Researcher: The target is a head-tail adaptor protein from Martelella: MQALDPGAFSVRLELLSPVSVSDGQGGAEISYSLVERLWARLEPVSIGFDEEANGSVVRVTHEIWMRARSDLAPGMRLRMGSRNFAINGWRDPDETGRYTVCRTEEVGL

The starting nanobody, numbered sequentially rather than by an antibody scheme, is: QLQLVESGGGLVQAGGSMRLSCAASRNVATYLMGWHRQAPGKQRELVAYIFYESISYADSVKGRFTISRDNTKNTVYLQMNSLKVEDTAVYYCAAGDVSGKKLYWGQGTQVTVSS

In silico complex, binder last:
């Protein structure tokens, strides 16, 4: 297990929360509002060219390290400029209450 | 919509070097770019990829091949050194649009390494 150096949190990200917006037809579309800007470290986990039943796809996953927080919820995203990371889960990586690690997949808007 | 054109292949002696280029028809700075190869009678395999600052190589080419990119020219390179006969294959450039979840392929360039 790699020890975490606070100076390694050098990437500036935006934490985004989903907001349902009516589409005028009885359904809803998702938009995102800014919750907070935070410092993080991105660690790639899987970067690859995948084949799926419906054809070739691309998947990029990261673990994104940050200081601990209690306000994460399903459907949130992290954003770095034009890059968006869907949060698929999170954990306390060393059970000390100091850090949160998000499992993420890079997505489009 | 996105076109990829490989060049730089040909015949080379074992121990030699060769540089492949992959020119993209538009900006690919946000794409997962990679080189794959397919030897006769074998399945296509990933050789190397580059995505922003992340670079990876197949074990069989580590230390011999270097992937790089020039985003001002929309071009990705594969520098191949210390070539071996088993490196003989058609080399394909691939571009993955991570946002659109779409994968584009070039038509390939033949690399033949003779003993």
């Amino acid at each position: 297990m790699q020890a975490l150096d606070p100076g390694a949190f050098s990437v500036r990200l935006e934490l985004l929360s989903p907001v349902s917006v009516s589409d005028g037809q009885g359904g809803a579309e998702i938009s995102y509002s800014l919750v907070e800007r935070l410092w993080a470290r991105l660690e790639p986990v899987s970067i690859g060219f995948d084949e799926e039943a419906n054809g070739s796809v691309v998947r990029v996953t990261h673990e994104i390290w940050m200081r601990a927080r209690s306000d994460l919820a399903p459907g949130m995203r992290l954003r770095m400029g034009s890059r968006n990371f869907a949060i698929n889960g999170w954990r306390d990586p060393d059970e000390t209450g100091r850090y949160t690690v998000c499992r993420t997949e890079e997505v489009g808007l | 919509q996105l076109q990829l054109v490989e060049s730089g292949g040909g015949l080379v002696q074992a121990g030699g070097s060769m540089r492949l280029s992959c020119a993209a028809s538009r900006n690919v700075a946000t794409y997962l770019m990679g080189w794959h190869r397919q030897a006769p009678g074998k399945q296509r395999e990933l050789v190397a990829y580059i995505f922003y600052e992340s670079i990876s190589y197949a074990d069989s080419v580590k230390g011999r091949f270097t992937i790089s990119r020039d985003n001002t020219k929309n071009t990705v390179y594969l520098q191949m050194n210390s070539l071996k006969v088993e490196d003989t294959a058609v080399y394909y450039c691939a571009a993955g649009d991570v946002s659109g979840k779409k994968l584009y392929w070039g038509q390939g360039t033949q690399v033949t390494v003779s003993s």

Where do they meet?

Modeller: Mostly along the target's strands. Target Phe49 lies among binder Leu32, His36, Leu46, Ala94 and Leu103. CDR2 covers target Ile47, Val60 and Arg83, while CDR3 reaches Val58, Glu105 and Glu106. All structures and outcomes here are computed predictions, with no experimental testing behind them.

Researcher: With the start as the working design, what does Gly96Trp + Lys101Tyr do in CDR3?

Modeller: Predicted affinity decreases sharply. Gly96 only grazes target Phe49 and Val58, while Lys101 hydrogen-bonds to the target backbone at Val58 and Glu106 and forms a salt bridge with Glu105. The mutant cannot be placed reliably; added bulk, lost charge or both could be responsible.

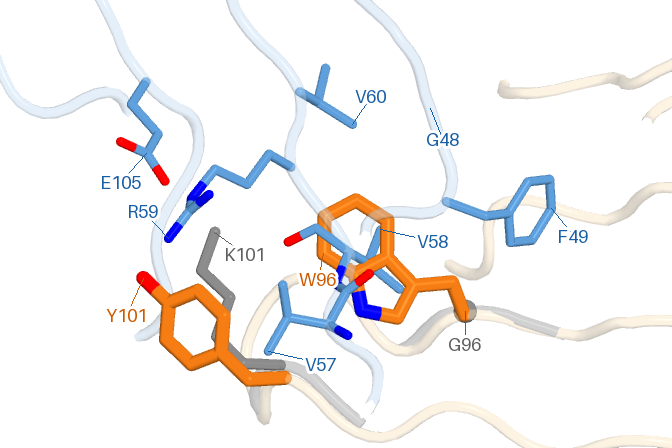
Gly96Trp + Lys101Tyr is overlaid on the earlier pose near target Phe49, Val58 and Glu105, with old side chains gray, new ones orange and target residues blue. Throughout, dashed lines are the polar contacts of just the one model drawn; the text follows the consensus of the predictions, so the two can differ.

Researcher: What about Leu32Trp in CDR1?

Modeller: It causes a large decrease in predicted affinity. Leucine rests against target Ile47, Gly48, Phe49 and Val58. Tryptophan may be too big for that spot, though there is no dependable pose to confirm it.

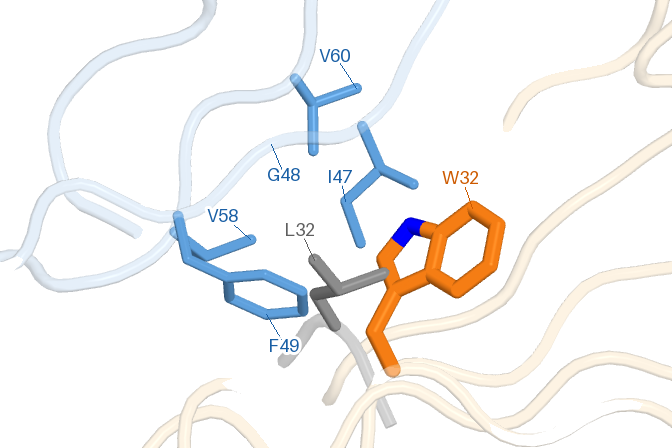
Leu32Trp is shown beside target Ile47, Gly48, Phe49 and Val58.

Researcher: And Val98His in CDR3?

Modeller: Predicted affinity decreases steeply. Valine touches target Val58, Val60 and Glu106. A larger, more polar ring plausibly suits the two valines poorly, but the mutant's placement is uncertain.

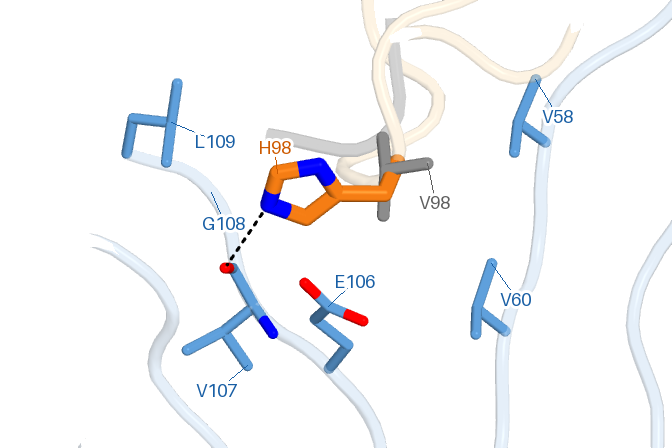
Val98His appears with target Val58, Val60 and Glu106.

Researcher: How does Gly96Ala fare?

Modeller: Predicted affinity decreases greatly, and no trustworthy pose emerges. Since only a methyl group is added, either space near target Val58 may be tight or the loop may need glycine's backbone freedom.

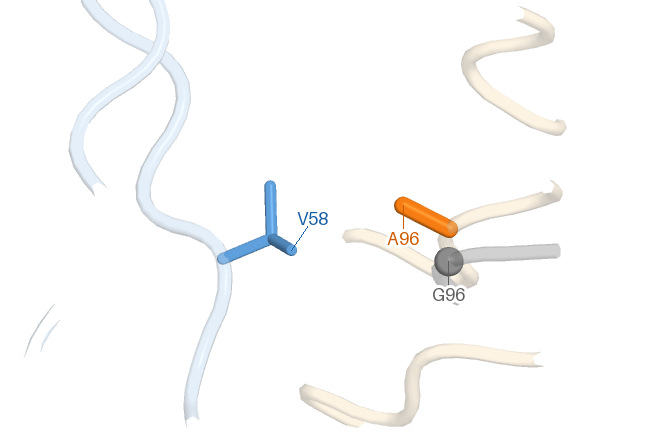
Gly96Ala is drawn next to target Val58.

Researcher: What happens with Tyr52Val + Lys101Arg?

Modeller: There is a large decrease in predicted affinity. The mutant removes the CDR2 ring lying against target Arg83 and reshapes the partner of target Glu105, while keeping its charge. With both changed and the pose unresolved, neither can be singled out.

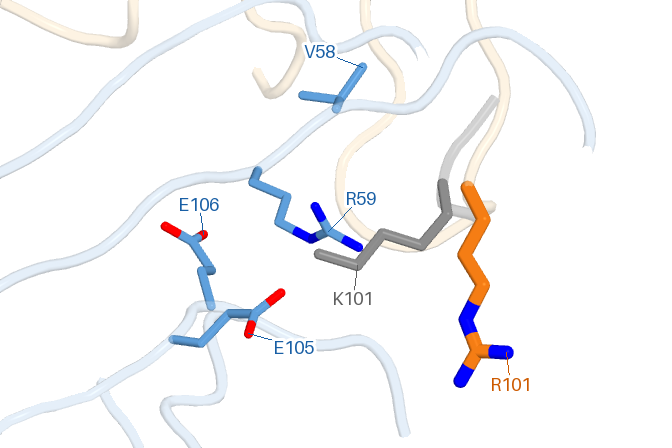
Lys101Arg is overlaid on the earlier pose near target Val58, Glu105 and Glu106.

Researcher: And Phe51Tyr + Ser54Glu in CDR2?

Modeller: Predicted affinity increases, and this becomes the working design. Phe51 touches target Ile47, Val60 and Glu106; tyrosine trades Ile47 for Arg83 and adds a hydrogen bond to Glu106. Ser54 merely brushes target Pro44 and Ile47, whereas the longer glutamate lies against Pro44 and His62, hydrogen-bonding to the histidine. Either new bond could contribute.

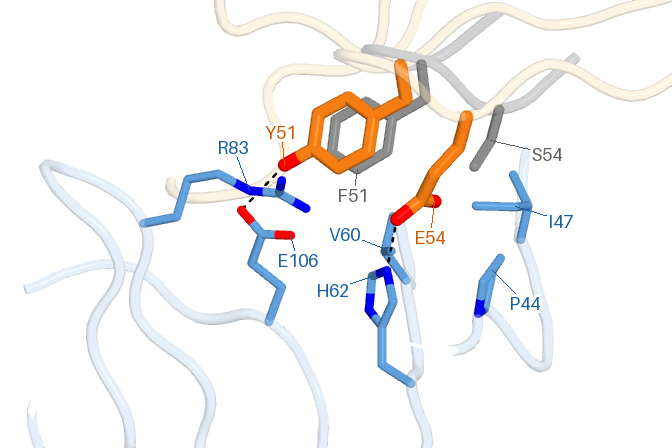
Phe51Tyr + Ser54Glu is shown with target Pro44, Val60, His62, Arg83 and Glu106.

Researcher: From there, what does Tyr52Gly + Gly96Ala do?

Modeller: It decreases predicted affinity. Alanine makes firmer contact with target Val58, but position 52 lets go of target Arg83. Binder Tyr49 and Ala94 also lose target Phe49, and Tyr51 loses target Val60. The two replacements' effects cannot be separated here.

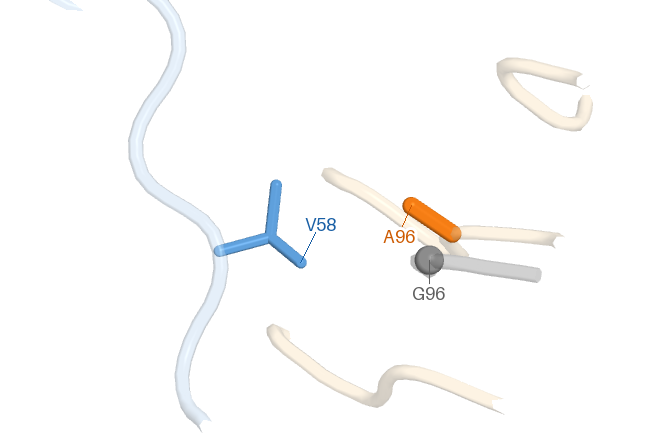
Gly96Ala appears beside target Val58.

Researcher: What about Gly96Leu alone?

Modeller: Predicted affinity decreases. Leucine presses on target Val58, which glycine hardly reaches, but binder Val98 loses that same residue, and Tyr49 and Tyr51 lose target Phe49 and Val60, respectively. A side chain here seems to gain contact at its neighbours' expense.

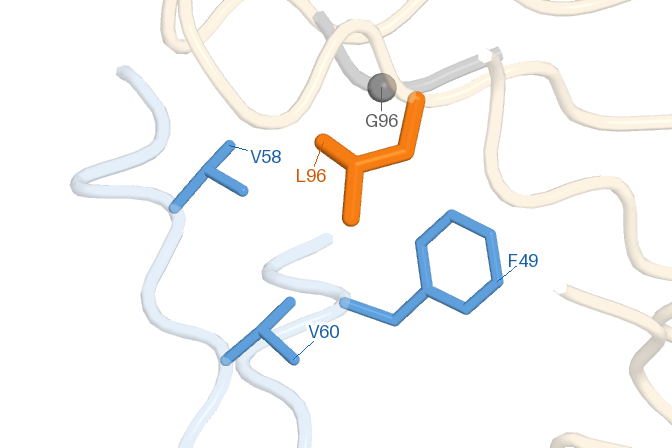
Gly96Leu is drawn with target Phe49, Val58 and Val60.

Researcher: How does Tyr31Ser in CDR1 fare?

Modeller: It increases predicted affinity and joins the working design. Neither residue contacts the target consistently. Binder Leu32 regains target Gly48 and Val58, lost with the CDR2 pair, and Tyr49 gains target Gly48, while other contacts lapse, including binder Leu46 with target Phe49. The effect is presumably indirect; the contacts do not clearly explain it.

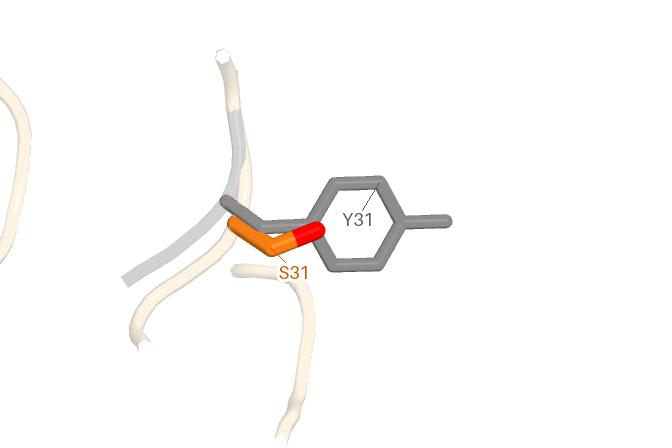
Tyr31Ser is shown with no target residue near enough to draw.

Researcher: And Tyr49Lys in CDR2?

Modeller: Predicted affinity is essentially unchanged, so tyrosine stays. Its ring covers target Ile47, Gly48 and Phe49, whereas lysine hydrogen-bonds to the Ile47 backbone. Binder Leu46 recovers target Phe49, and Glu54 gives up target His62 and Arg83 while gaining Ile47. Gains and losses may cancel.

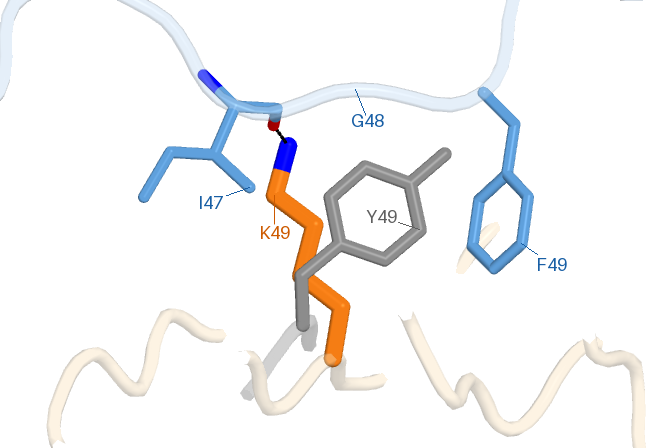
Tyr49Lys appears alongside target Ile47, Gly48 and Phe49.

Researcher: What does Tyr51Leu do?

Modeller: Predicted affinity decreases sharply. Leucine still touches target Val60 but loses both the packing and the hydrogen bond with Glu106. Hydrophobic contact alone appears insufficient: tyrosine also offers reach and a hydroxyl suited to an acidic partner.

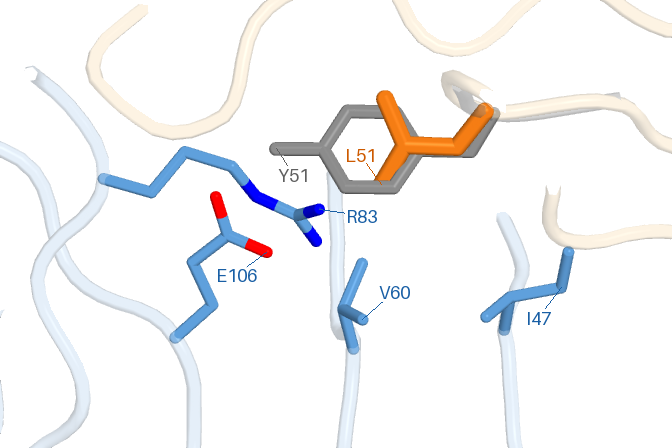
Tyr51Leu is shown among target Ile47, Val60, Arg83 and Glu106.

Researcher: What about Leu32Trp on the current working design?

Modeller: The decrease in predicted affinity is again large. Tryptophan keeps target Ile47 and Val58 but loses Gly48 and Phe49. Binder Tyr49 loses those two as well, and binder Ser56 leaves target Ile47, suggesting that the bulky ring pushes the binder off this strand.

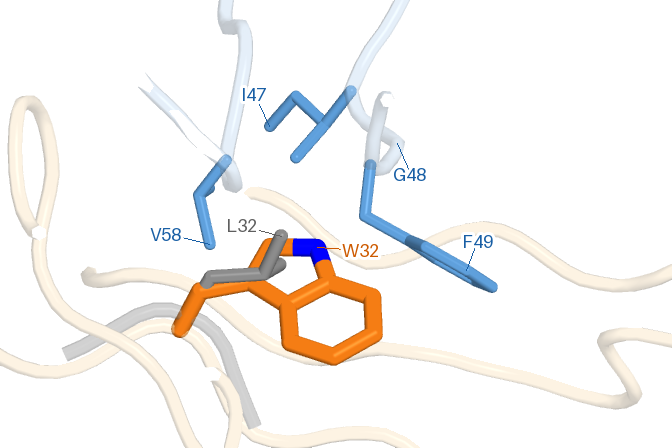
Leu32Trp is drawn against target Ile47, Gly48, Phe49 and Val58.

Researcher: And Ser56Tyr in the binder's CDR2?

Modeller: Predicted affinity decreases. Serine sits against target Ile47, while tyrosine only skims target Val45. Binder Val98 also loses its backbone hydrogen bond to the target's own Ser56. A small residue probably fits better beside Ile47.

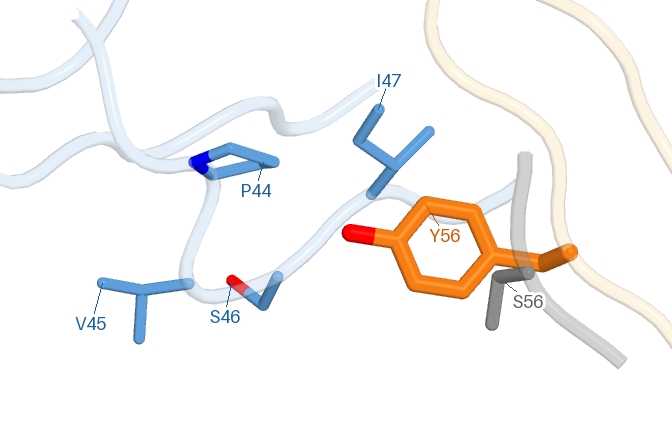
Ser56Tyr appears near target Pro44, Val45, Ser46 and Ile47.

Researcher: How does Lys101Val fare?

Modeller: It leaves predicted affinity about the same and is not carried forward. In this working design, lysine lacks its original salt bridge and only grazes target Gly55 and Val57, as does valine. There seems to be little to lose in this pose.

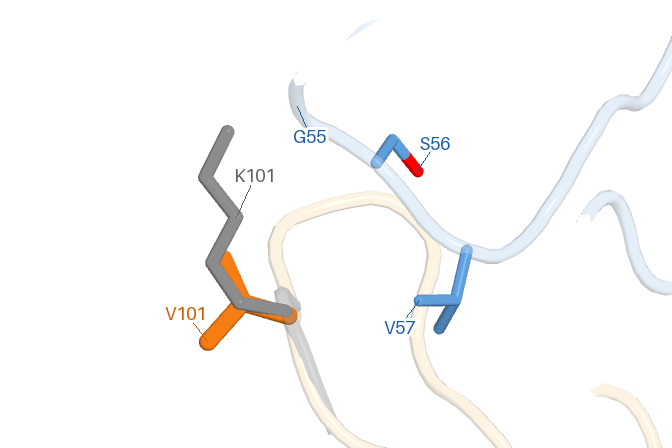
Lys101Val is shown with target Gly55, Ser56 and Val57.

Researcher: What happens with Gly100Ala in CDR3?

Modeller: Predicted affinity increases, making this the working design. Glycine's backbone hydrogen-bonds to target Ser56 and Val57, while alanine has no lasting contact, and the pose shifts. In the framework, His36 gains a hydrogen bond to the backbone of target Phe49, Leu46 meets that residue again, and Arg44 forms a salt bridge with target Asp50. These gains may outweigh the losses, which include binder Leu32's contacts with target Gly48 and Val58.

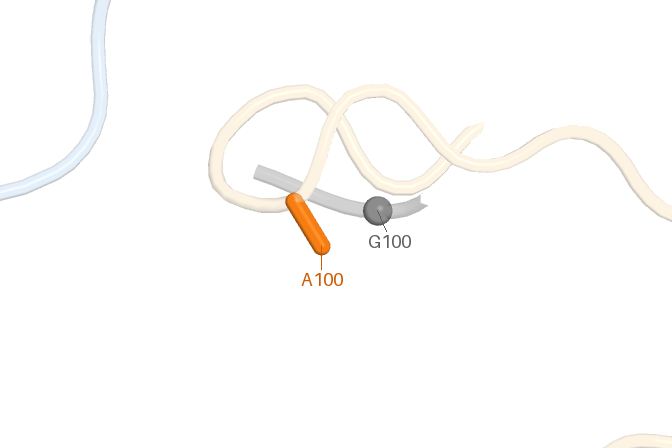
Gly100Ala is shown with no target residue within drawing range.

Researcher: And Tyr49Trp?

Modeller: Predicted affinity decreases greatly. Tyrosine touches target Ile47 and Phe49; tryptophan keeps Ile47 but exchanges Phe49 for Pro44. The binder's new His36 hydrogen bond and Arg44 salt bridge vanish, along with Leu103's contact with target Asp50. The larger ring probably unseats the framework.

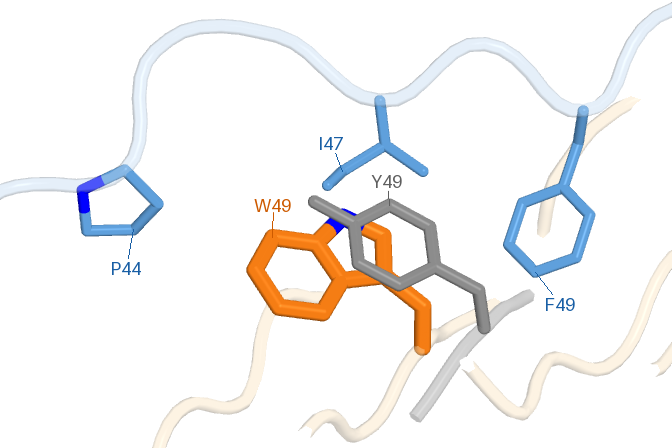
Tyr49Trp is drawn beside target Pro44, Ile47 and Phe49.

Researcher: Which design ranks best overall?

Modeller: The one carrying Tyr31Ser + Phe51Tyr + Ser54Glu + Gly100Ala. Its predicted affinity is far above the start's, and its interface is modelled with confidence. Its sequence is: QLQLVESGGGLVQAGGSMRLSCAASRNVATSLMGWHRQAPGKQRELVAYIYYEEISYADSVKGRFTISRDNTKNTVYLQMNSLKVEDTAVYYCAAGDVSAKKLYWGQGTQVTVSS

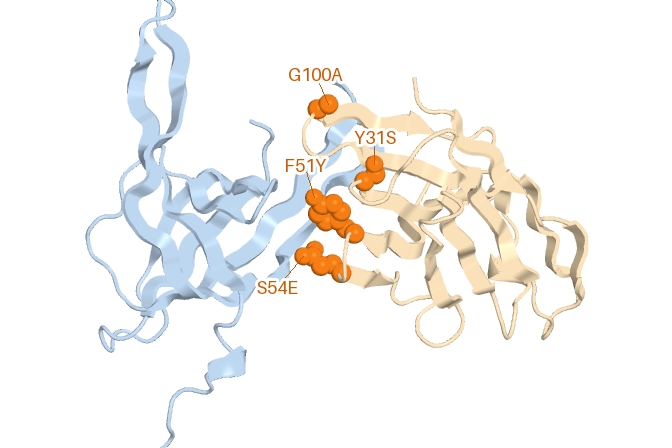
The final complex has the target in pale blue and the binder in pale orange, with side chains that differ from the start as orange spheres.

Researcher: What does this target want from a binder?

Modeller: The predictions favor close-fitting cover for its hydrophobic strand residues. Binder Leu32, His36, Leu46, Tyr49, Ala94 and Leu103 surround target Phe49, and a compact, nonpolar Val98 meets target Val58 and Val60.

Around that core, they favor matched polar partners, most clearly binder Tyr51 for target Glu106. Binder Glu54 bonds to target His62 and Tyr52 rests on target Arg83, though neither position is varied alone. Binder Arg44, Trp105 and Lys101 pair with target Asp50, Glu51 and Glu105, respectively, although the lysine is dispensable in an earlier pose.

The predictions also favor small binder residues: glycine at 96, serine at 31 and 56, and alanine at 100. They argue against tryptophan at 32 or 49, leucine at 51, tyrosine at 56, histidine at 98, and every side chain tried at 96.